The surface considered for binding comprised several β-strands and their neighbouring loops on gamma-glutamylcyclotransferase from Paenibacillaceae. The binder was a nanobody (VHH). All structures and binding effects were computed estimates and have yet to be confirmed by experiment.

Target sequence: MISVFVYGTLLTGEANHGVAEPYLDAAAPGAVRGVLVDNGDYPALLIGKAAESDPEAIVYGEWLTISIEGLLAMDELEQYYGPGDLRNDYERVRITDVDGTRSGWVYIWSETRGCPPIRSGSWRER

Starting nanobody: QVQLVESGGGLVQVGGSLRLSCVVSGSISGNYILGWYRQAPGKRREMVADIFTVGFALYAGSVKGRFTISRDNAKKTSYLQMNNVKPEDTGVYYCRLLDYRIYWGQGTQVTVSS

Modelled complex:
């Protein structure tokens, strides 16, 4: 089983959760360091250097435990075709929860694309 | 049904101490984040502190070193120990539980007077 941190439309109760649901073993709340930005219909996470404008920022979301088929379904939704592929919309990278106890995959942007921040760090509380 | 009940609010003098409690009732299992948020009149609600099931805590910069969040998982209770309080700490303090859903308590008033 594979762990993925989600923070937007893939969250339990959000518009695209159904993409993950057939492959989902477990979901649990979590948080990562990063900046969340709002593209209108969906958010994006920036981490590391891309989030240096607010290095203390926290993004709240869920750790999904899914099958490999679920990961591939999420890759299709996020338009991720593999490491370094120029067609990628989101990149898929490794991340660790702020509590230090959980690690897995997350979908990110490398820059804000002019989108405003979600200051709460929470898509549900935007 | 999960419910959150805050207690311990009231009047406290500048530099004094106050301890807030939040009791979770109903069935809840697994990992969940307990937190304290506050709202002053005319301002948006802001995070004060969060505590994870494993005991890892996060604090707003404005309260670091003065406030301490803790939890007793057996009693399903979180505590906010407020020390060296300042006038800007005045507001309604809300308990929050985050799991697959967000639950809020009704709030407890804290008023810091000189």
């Amino acid at each position: 089983m594979i762990s993925v941190f989600v923070y937007g439309t893939l969250l339990t109760g959000e518009a695209n959760h159904g993409v993950a649901e057939p492959y989902l073993d477990a979901a649990a709340p979590g948080a990562v360091r990063g900046v969340l930005v709002d593209n209108g219909d969906y958010p994006a996470l920036l981490i590391g250097k891309a989030a240096e404008s607010d290095p203390e920022a926290i993004v709240y979301g869920e750790w999904l435990t899914i099958s490999i088929e679920g990961l591939l379904a999420m890759d299709e939704l996020e338009q991720y075709y593999g490491p370094g592929d120029l067609r990628n919309d989101y990149e898929r990278v490794r991340i660790t929860d702020v509590d230090g106890t959980r690690s897995g995959w997350v979908y990110i942007w490398s820059e804000t694309r002019g989108c405003p921040p979600i200051r709460s760090g929470s898509w549900r509380e935007r | 049904q999960v419910q959150l009940v805050e207690s311990g609010g009231g009047l406290v003098q500048v530099g004094g101490s106050l301890r807030l409690s939040c009791v979770v009732s109903g069935s809840i299992s697994g990992n969940y984040i307990l937190g304290w948020y506050r709202q002053a009149p005319g301002k948006r609600r802001e995070m004060v502190a969060d505590i994870f099931t494993v005991g890892f805590a996060l604090y707003a910069g404005s309260v670091k070193g003065r406030f301490t969040i803790s939890r007793d998982n057996a009693k399903k209770t979180s505590y906010l120990q407020m020390n060296n309080v300042k006038p800007e700490d005045t507001g309604v303090y809300y308990c929050r539980l985050l799991d697959y859903r967000i639950y809020w308590g009704q709030g407890t008033q804290v008023t810091v007077s000189s």

Residues were numbered sequentially along each chain rather than by an antibody scheme. Each design was made from, and compared with, the parent sequence, meaning the best one up to that point. The first parent was the starting nanobody, which could not be placed reliably on the target.

Design 1 combined I33Q in CDR1 with L98D in CDR3 and was predicted to be damaging. Two aliphatic side chains gave way to an amide and a carboxylate. Neither the design nor its parent had a dependable pose, so no particular contact could explain the decline.

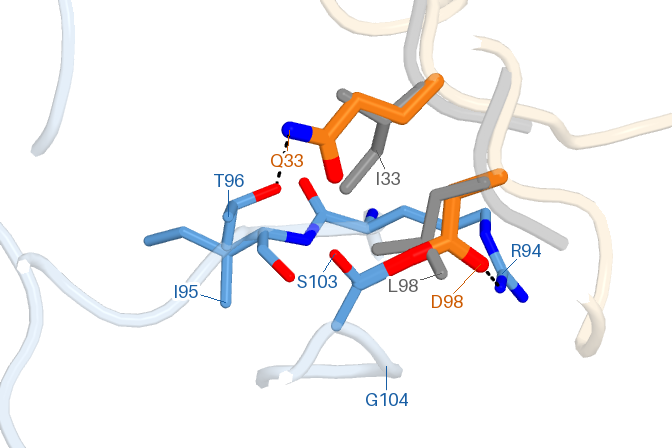
L98D and I33Q near target Arg94, Ile95 and Thr96, with the parent overlaid on the new pose, old side chains in gray, new ones in orange and target residues in blue. These views use one predicted model apiece and draw its polar contacts as dashes; the description keeps to bonds found in a majority of the models.

Design 2, with I33N in CDR1 and D50L and F56Y in CDR2, was also predicted to be damaging. It made position 33 polar, removed a charge at 50 and added a hydroxyl to the ring at 56. The binding mode remained unresolved.

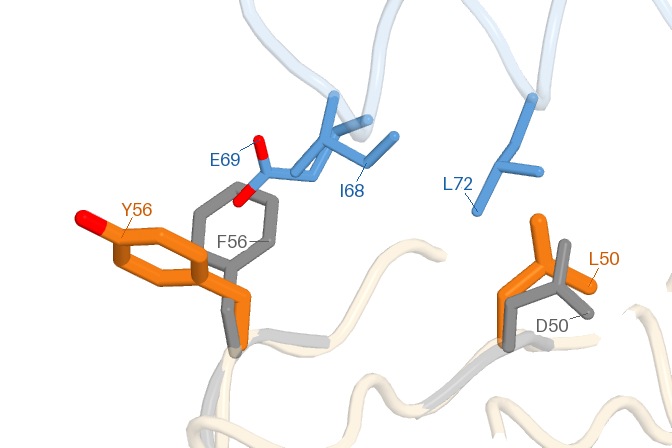
F56Y and D50L near target Ile68, Glu69 and Leu72, with the parent overlaid on the new pose.

In design 3, F52I in CDR2 with R96Y and Y100E in CDR3 was predicted to be damaging. CDR3 became more negative and CDR2 lost an aromatic ring, but the placement was too uncertain to link either change to the target.

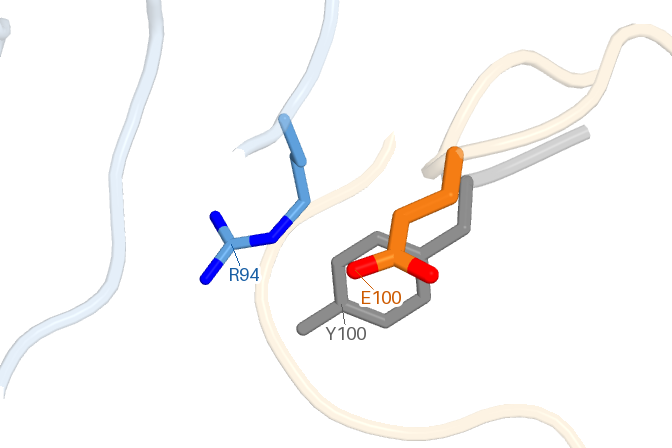
Y100E beside target Arg94, with the parent superimposed on the new pose.

Design 4 paired I33T in CDR1 with F52Q in CDR2, a combination predicted to be damaging. Both mutations exchanged hydrophobic side chains for polar ones, again without a trustworthy pose. The starting nanobody remained the parent sequence.

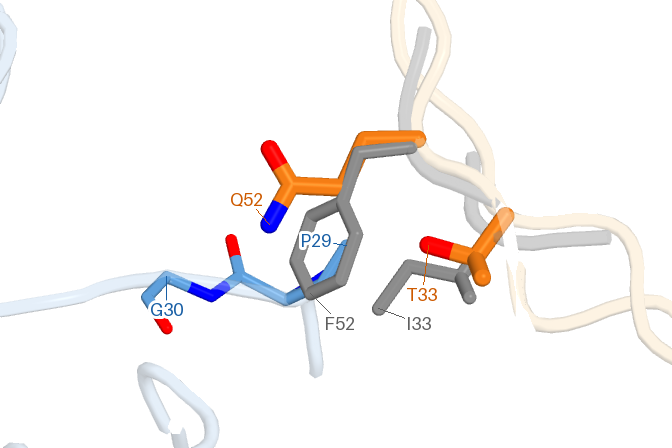
F52Q and I33T near target Pro29 and Gly30, with the parent superimposed on the new pose.

Design 5 introduced N31D in CDR1 and V54S in CDR2 and was predicted to be strongly advantageous. A defined pose emerged, in which binder Asp31 formed a salt bridge with target Arg102 and binder Ser54 hydrogen-bonded to target Asp99. Asparagine lacked the charge for the first interaction and valine the hydroxyl for the second, so either mutation could have helped to engage this charged loop. Both were carried forward.

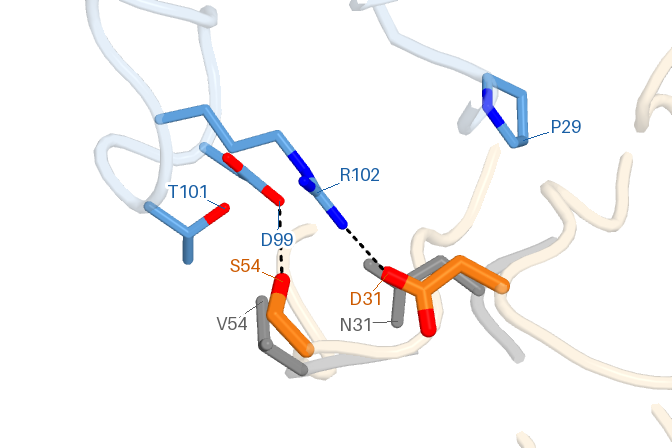
V54S and N31D with target Pro29, Asp99, Thr101 and Arg102.

Design 6 changed all three CDRs through Y32F, F56L and I102R and was predicted to be severely damaging. In the parent, Tyr32 grazed target Pro29, Phe56 lay against target Val98 and Asp99, and Ile102 rested on target Arg124 and Glu125. The mutant had no reliable pose. An arginine beside target Arg124 may have been repelled, although removal of the Phe56 ring was an equally plausible cause.

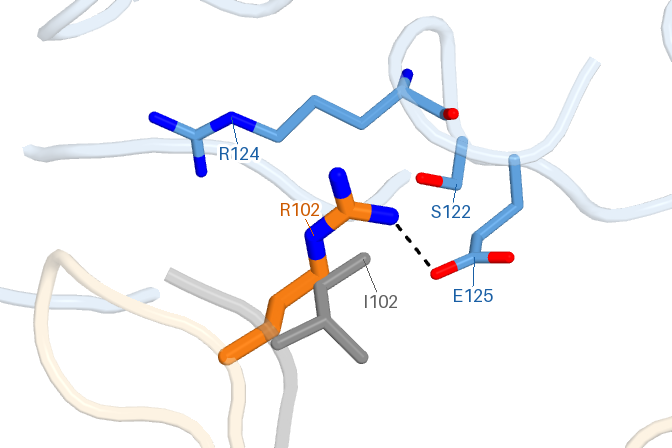
I102R with target Ser122, Arg124 and Glu125.

For design 7, S54Y in CDR2 and Y100D in CDR3 were together predicted to be highly damaging. The parent's Ser54 had bonded to target Asp99, while its Tyr100 contacted target Thr12 and made a backbone hydrogen bond to target Arg124. The pose became uncertain, perhaps because tyrosine was too bulky for the serine's site or because a carboxylate was unsuitable at position 100.

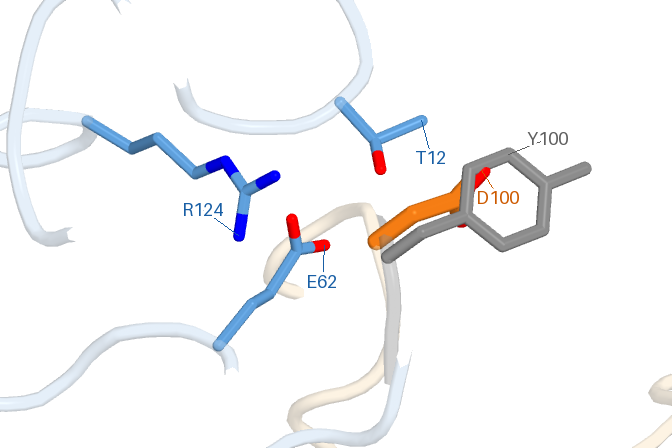
Y100D with target Thr12, Glu62 and Arg124.

Design 8 carried two CDR3 mutations, Y100T and I102V, and was predicted to be strongly advantageous. Binder Thr100 preserved the contact with target Thr12 and the backbone bond to Arg124, and also reached target Ala27 and Glu62. Binder Val102 stayed against Glu125, whereas isoleucine had also touched Arg124. The smaller, β-branched side chains may have let the loop fit more closely, though their effects were not separated. This design became the parent sequence.

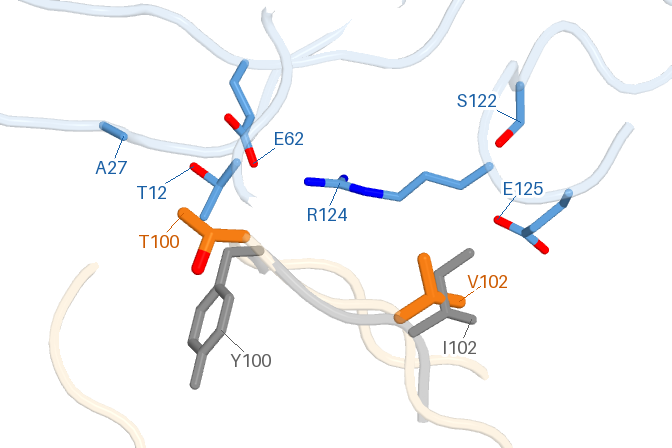
Y100T and I102V with target Thr12, Ala27, Glu62, Arg124 and Glu125.

Design 9, with F52L and F56V in CDR2, was predicted to be severely damaging. Both phenylalanines had covered target Val98 and Asp99, with Phe52 extending to target Ala31. Leu52 no longer reached Ala31, and Val56 lost Val98. New packing of binder Ser54 against target Asp99 and binder Leu58 against target Val98 did not compensate, suggesting that broad rings covered this patch better than smaller aliphatic groups.

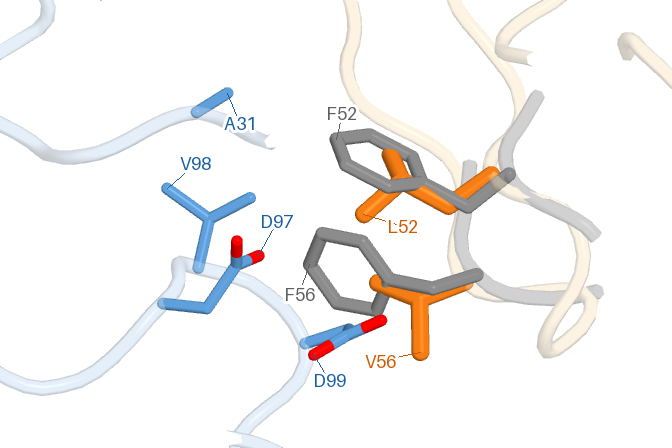
F52L and F56V with target Ala31, Val98 and Asp99.

In design 10, D31W in CDR1 and F56S in CDR2 were predicted to be very damaging. Binder Trp31 leaned on target Pro29 but gave up the salt bridge to Arg102. Binder Ser56 hydrogen-bonded to target Asp99 in place of the ring's packing, and binder Leu58 again met target Val98. The new interactions apparently were worth less than the charge pair and nonpolar cover they replaced.

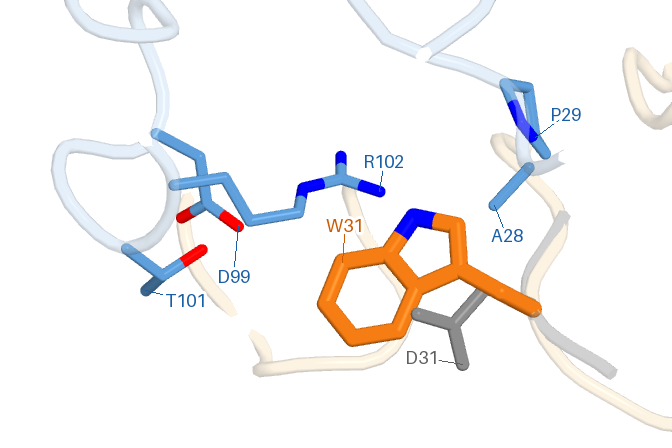
D31W with target Ala28, Pro29 and Arg102.

Design 11 joined S54T in CDR2 to V102K in CDR3 and was predicted to be strongly damaging. Thr54 retained a hydroxyl yet lost the hydrogen bond, only brushing target Asp99 and Thr101. Lys102 added a salt bridge to target Glu125. Elsewhere, binder Asp99 settled against target Pro29 and binder Leu98 lost target Tyr60. An extra charge pair was therefore not enough, possibly because it came with disturbances in both loops.

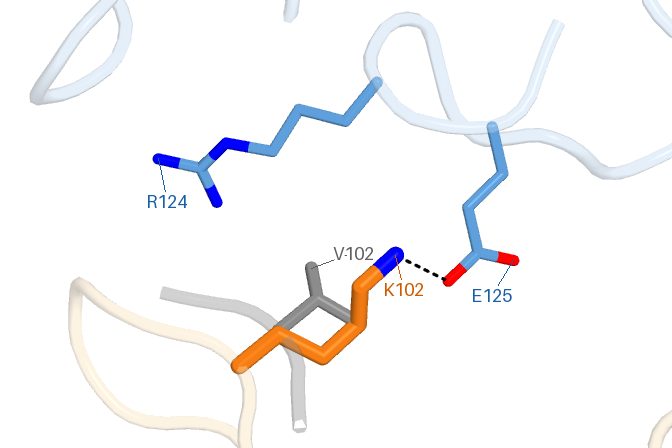
V102K with target Arg124 and Glu125.

Design 12, comprising F52K in CDR2 and L98I and D99V in CDR3, was predicted to be severely damaging. In the parent, Phe52 covered target Ala31, Val98 and Asp99, Leu98 contacted target Tyr60, and the binder's own Asp99 made only glancing contacts. The mutant could not be positioned with confidence. Placing a charged lysine on a partly nonpolar patch was one possible cause, but the CDR3 mutations could not be excluded.

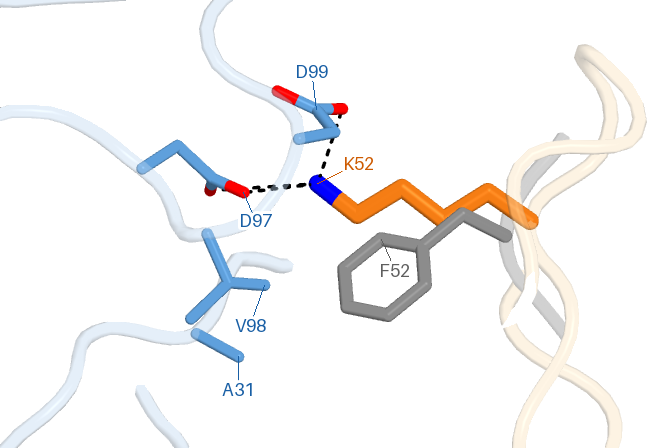
F52K with target Ala31, Asp97, Val98 and Asp99.

Design 13 combined A57G in CDR2 with L98Y and D99S in CDR3 and was predicted to be advantageous. Where leucine had contacted only target Tyr60, Tyr98 fitted against Pro29, Tyr60, Gly61 and Arg124, hydrogen-bonding to Arg124 and to the backbone of Tyr60 and Gly61. Binder Ser99 made a backbone hydrogen bond to Arg124, while position 57 had no persistent contact before or after.

In addition, binder Asp31 gained packing against target Pro29 and framework Tyr37 bonded to target Tyr60, although binder Thr100 lost target Ala27 and Glu62. Tyrosine's ability to offer both a ring and a hydroxyl to the strand was a plausible source of the gain, but it was not tested alone. All three mutations entered the parent sequence.

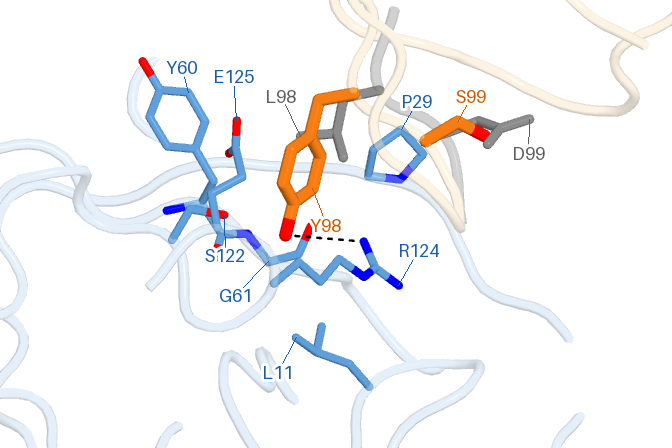
L98Y and D99S with target Pro29, Tyr60, Gly61 and Arg124.

In design 14, F56M in CDR2 with R96Q in CDR3 was predicted to be highly damaging. Met56 maintained contact with target Val98 and Asp99. Gln96, however, lost both the arginine's packing against target Tyr60 and its salt bridge to Glu125, and the bond from binder Tyr37 to Tyr60 disappeared. Binder Leu58 and Trp104 gained packing against target Val98 and Glu125, respectively. The contacts pointed toward the loss of Arg96, without ruling out a cost from methionine.

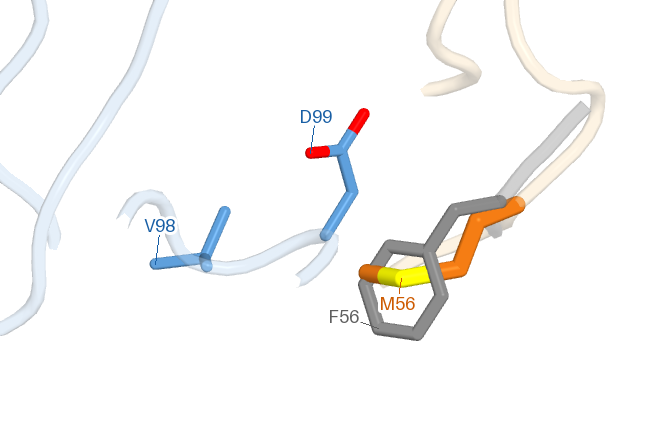
F56M with target Val98 and Asp99.

Design 15 altered consecutive CDR3 residues with Y98R, S99I and T100I and was predicted to be severely damaging. All three parent residues had hydrogen-bonded to target Arg124, and no dependable pose survived their replacement. Arg98 may have been repelled by that arginine, or the bulkier isoleucines may have disrupted the backbone bonds.

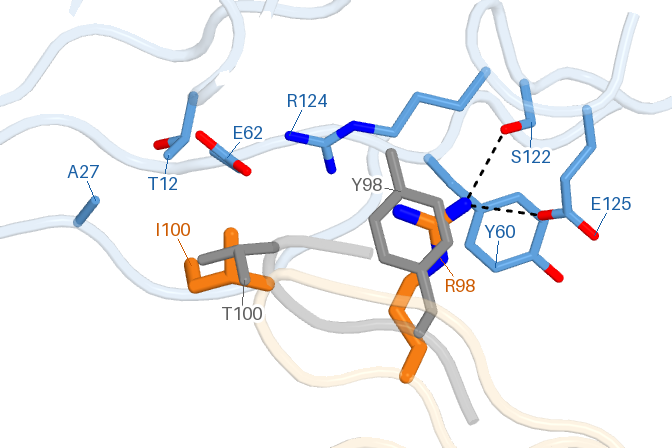
Y98R and T100I with target Thr12, Tyr60, Glu62 and Arg124.

Design 16 placed one mutation in each CDR, I33M, L58F and R96Y, and was predicted to be very damaging. The parent's Ile33 had rested on target Pro29 and Gly30, its Leu58 on target Ile58, and its Arg96 on target Tyr60 while pairing with Glu125. The mutant's placement was unreliable. Loss of the Arg96 charge would be consistent with design 14, although altered shapes at 33 and 58 could also have contributed.

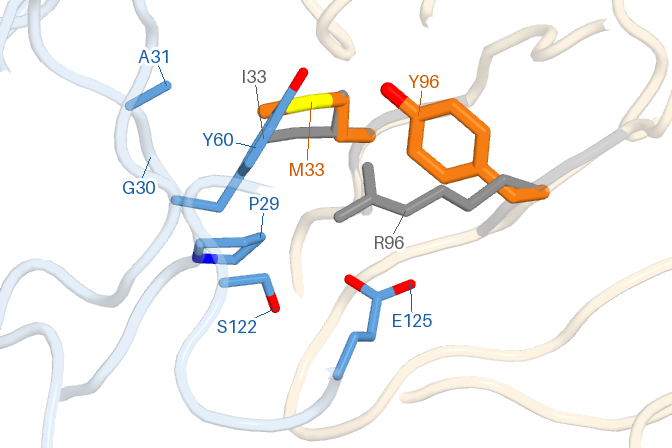
I33M and R96Y with target Pro29, Gly30, Tyr60 and Glu125, with the mutant overlaid on the parent's pose.

For design 17, D31H and Y32S in CDR1 with F56I in CDR2 were predicted to be strongly damaging. His31 contacted target Ala28 instead of Pro29, and position 32 remained peripheral. Ile56 held target Asp99 but lost Val98, binder Leu58 shifted from target Ile58 to Val98, and binder Ser54 lost its hydrogen bond. Leu58 had also reached Val98 in designs 9, 10 and 14, suggesting that CDR2 shifted on the target when the Phe56 ring was absent.

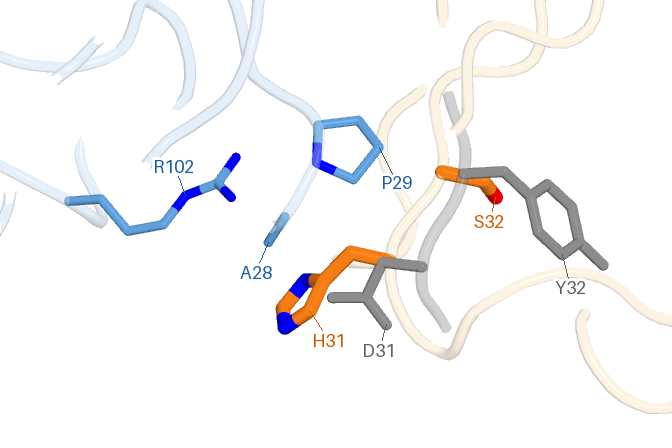
D31H and Y32S with target Ala28, Pro29 and Arg102.

Design 18 paired D31T in CDR1 with the reversion V102I in CDR3 and was predicted to be damaging. Thr31 only skimmed target Ala28 and Pro29, where aspartate had sat against Pro29. Ile102 contacted target Arg124 and Glu125, as valine did in this parent. Looser CDR1 packing may have been responsible, but the contacts left any cost of the larger isoleucine unexplained.

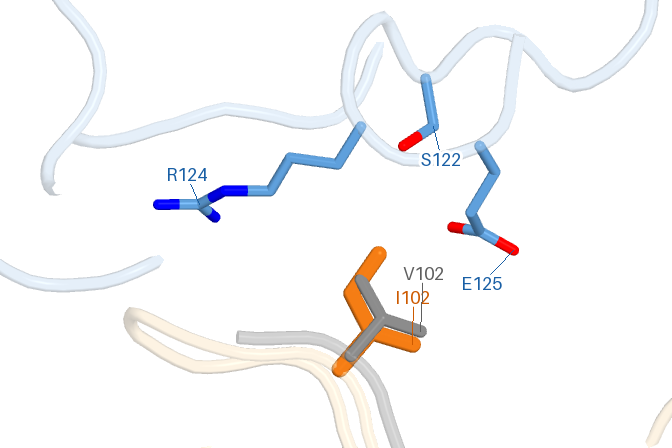
V102I with target Ser122, Arg124 and Glu125.

Design 13 was the best overall. It carried N31D, V54S, A57G, L98Y, D99S, Y100T and I102V, which together were predicted to be strongly advantageous relative to the start and gave a confidently modelled interface.

Final nanobody: QVQLVESGGGLVQVGGSLRLSCVVSGSISGDYILGWYRQAPGKRREMVADIFTSGFGLYAGSVKGRFTISRDNAKKTSYLQMNNVKPEDTGVYYCRLYSTRVYWGQGTQVTVSS

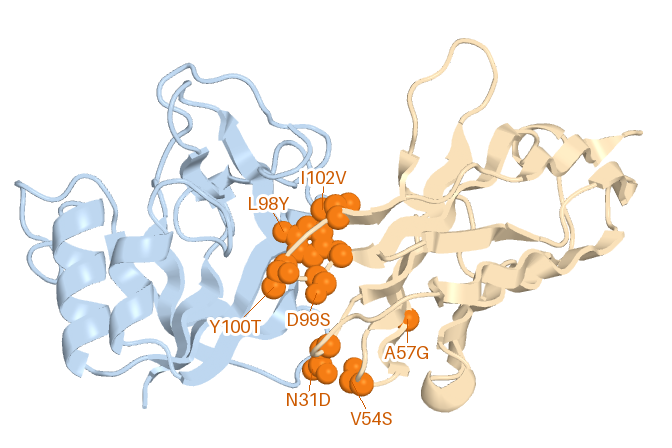
The final complex, with the target in pale blue, the binder in pale orange and side chains that differ from the start as orange spheres.

Because mutations were always made in groups, the preferences of single positions remained inferences. The predictions favored a CDR3 built around target Tyr60, Arg124 and Glu125. It had arginine at 96 to pair with Glu125, tyrosine at 98 to pack and hydrogen-bond along the strand, small polar residues at 99 and 100 with backbone bonds to Arg124, and a compact valine at 102. Binder Tyr37 and Asp50 added hydrogen bonds to target Tyr60, and binder Trp104 added one to Glu125. Framework Arg44 lay against the like-charged target Arg119, a possible liability that was not tested.

Across the rest of the site, the predictions favored phenylalanines at binder positions 52 and 56 over target Val98 and Asp99, with serine at 54 bonding to that aspartate. They also favored aspartate at 31, which first paired with target Arg102 and finally rested on Pro29, and the existing aliphatic residues at 33 and 58, against target Pro29 and Ile58. They disfavored designs that removed the CDR2 rings or the Arg96 charge, enlarged Ser54, or put positive side chains at 98 or 102 near target Arg124, even when a new hydrogen bond or salt bridge appeared in return.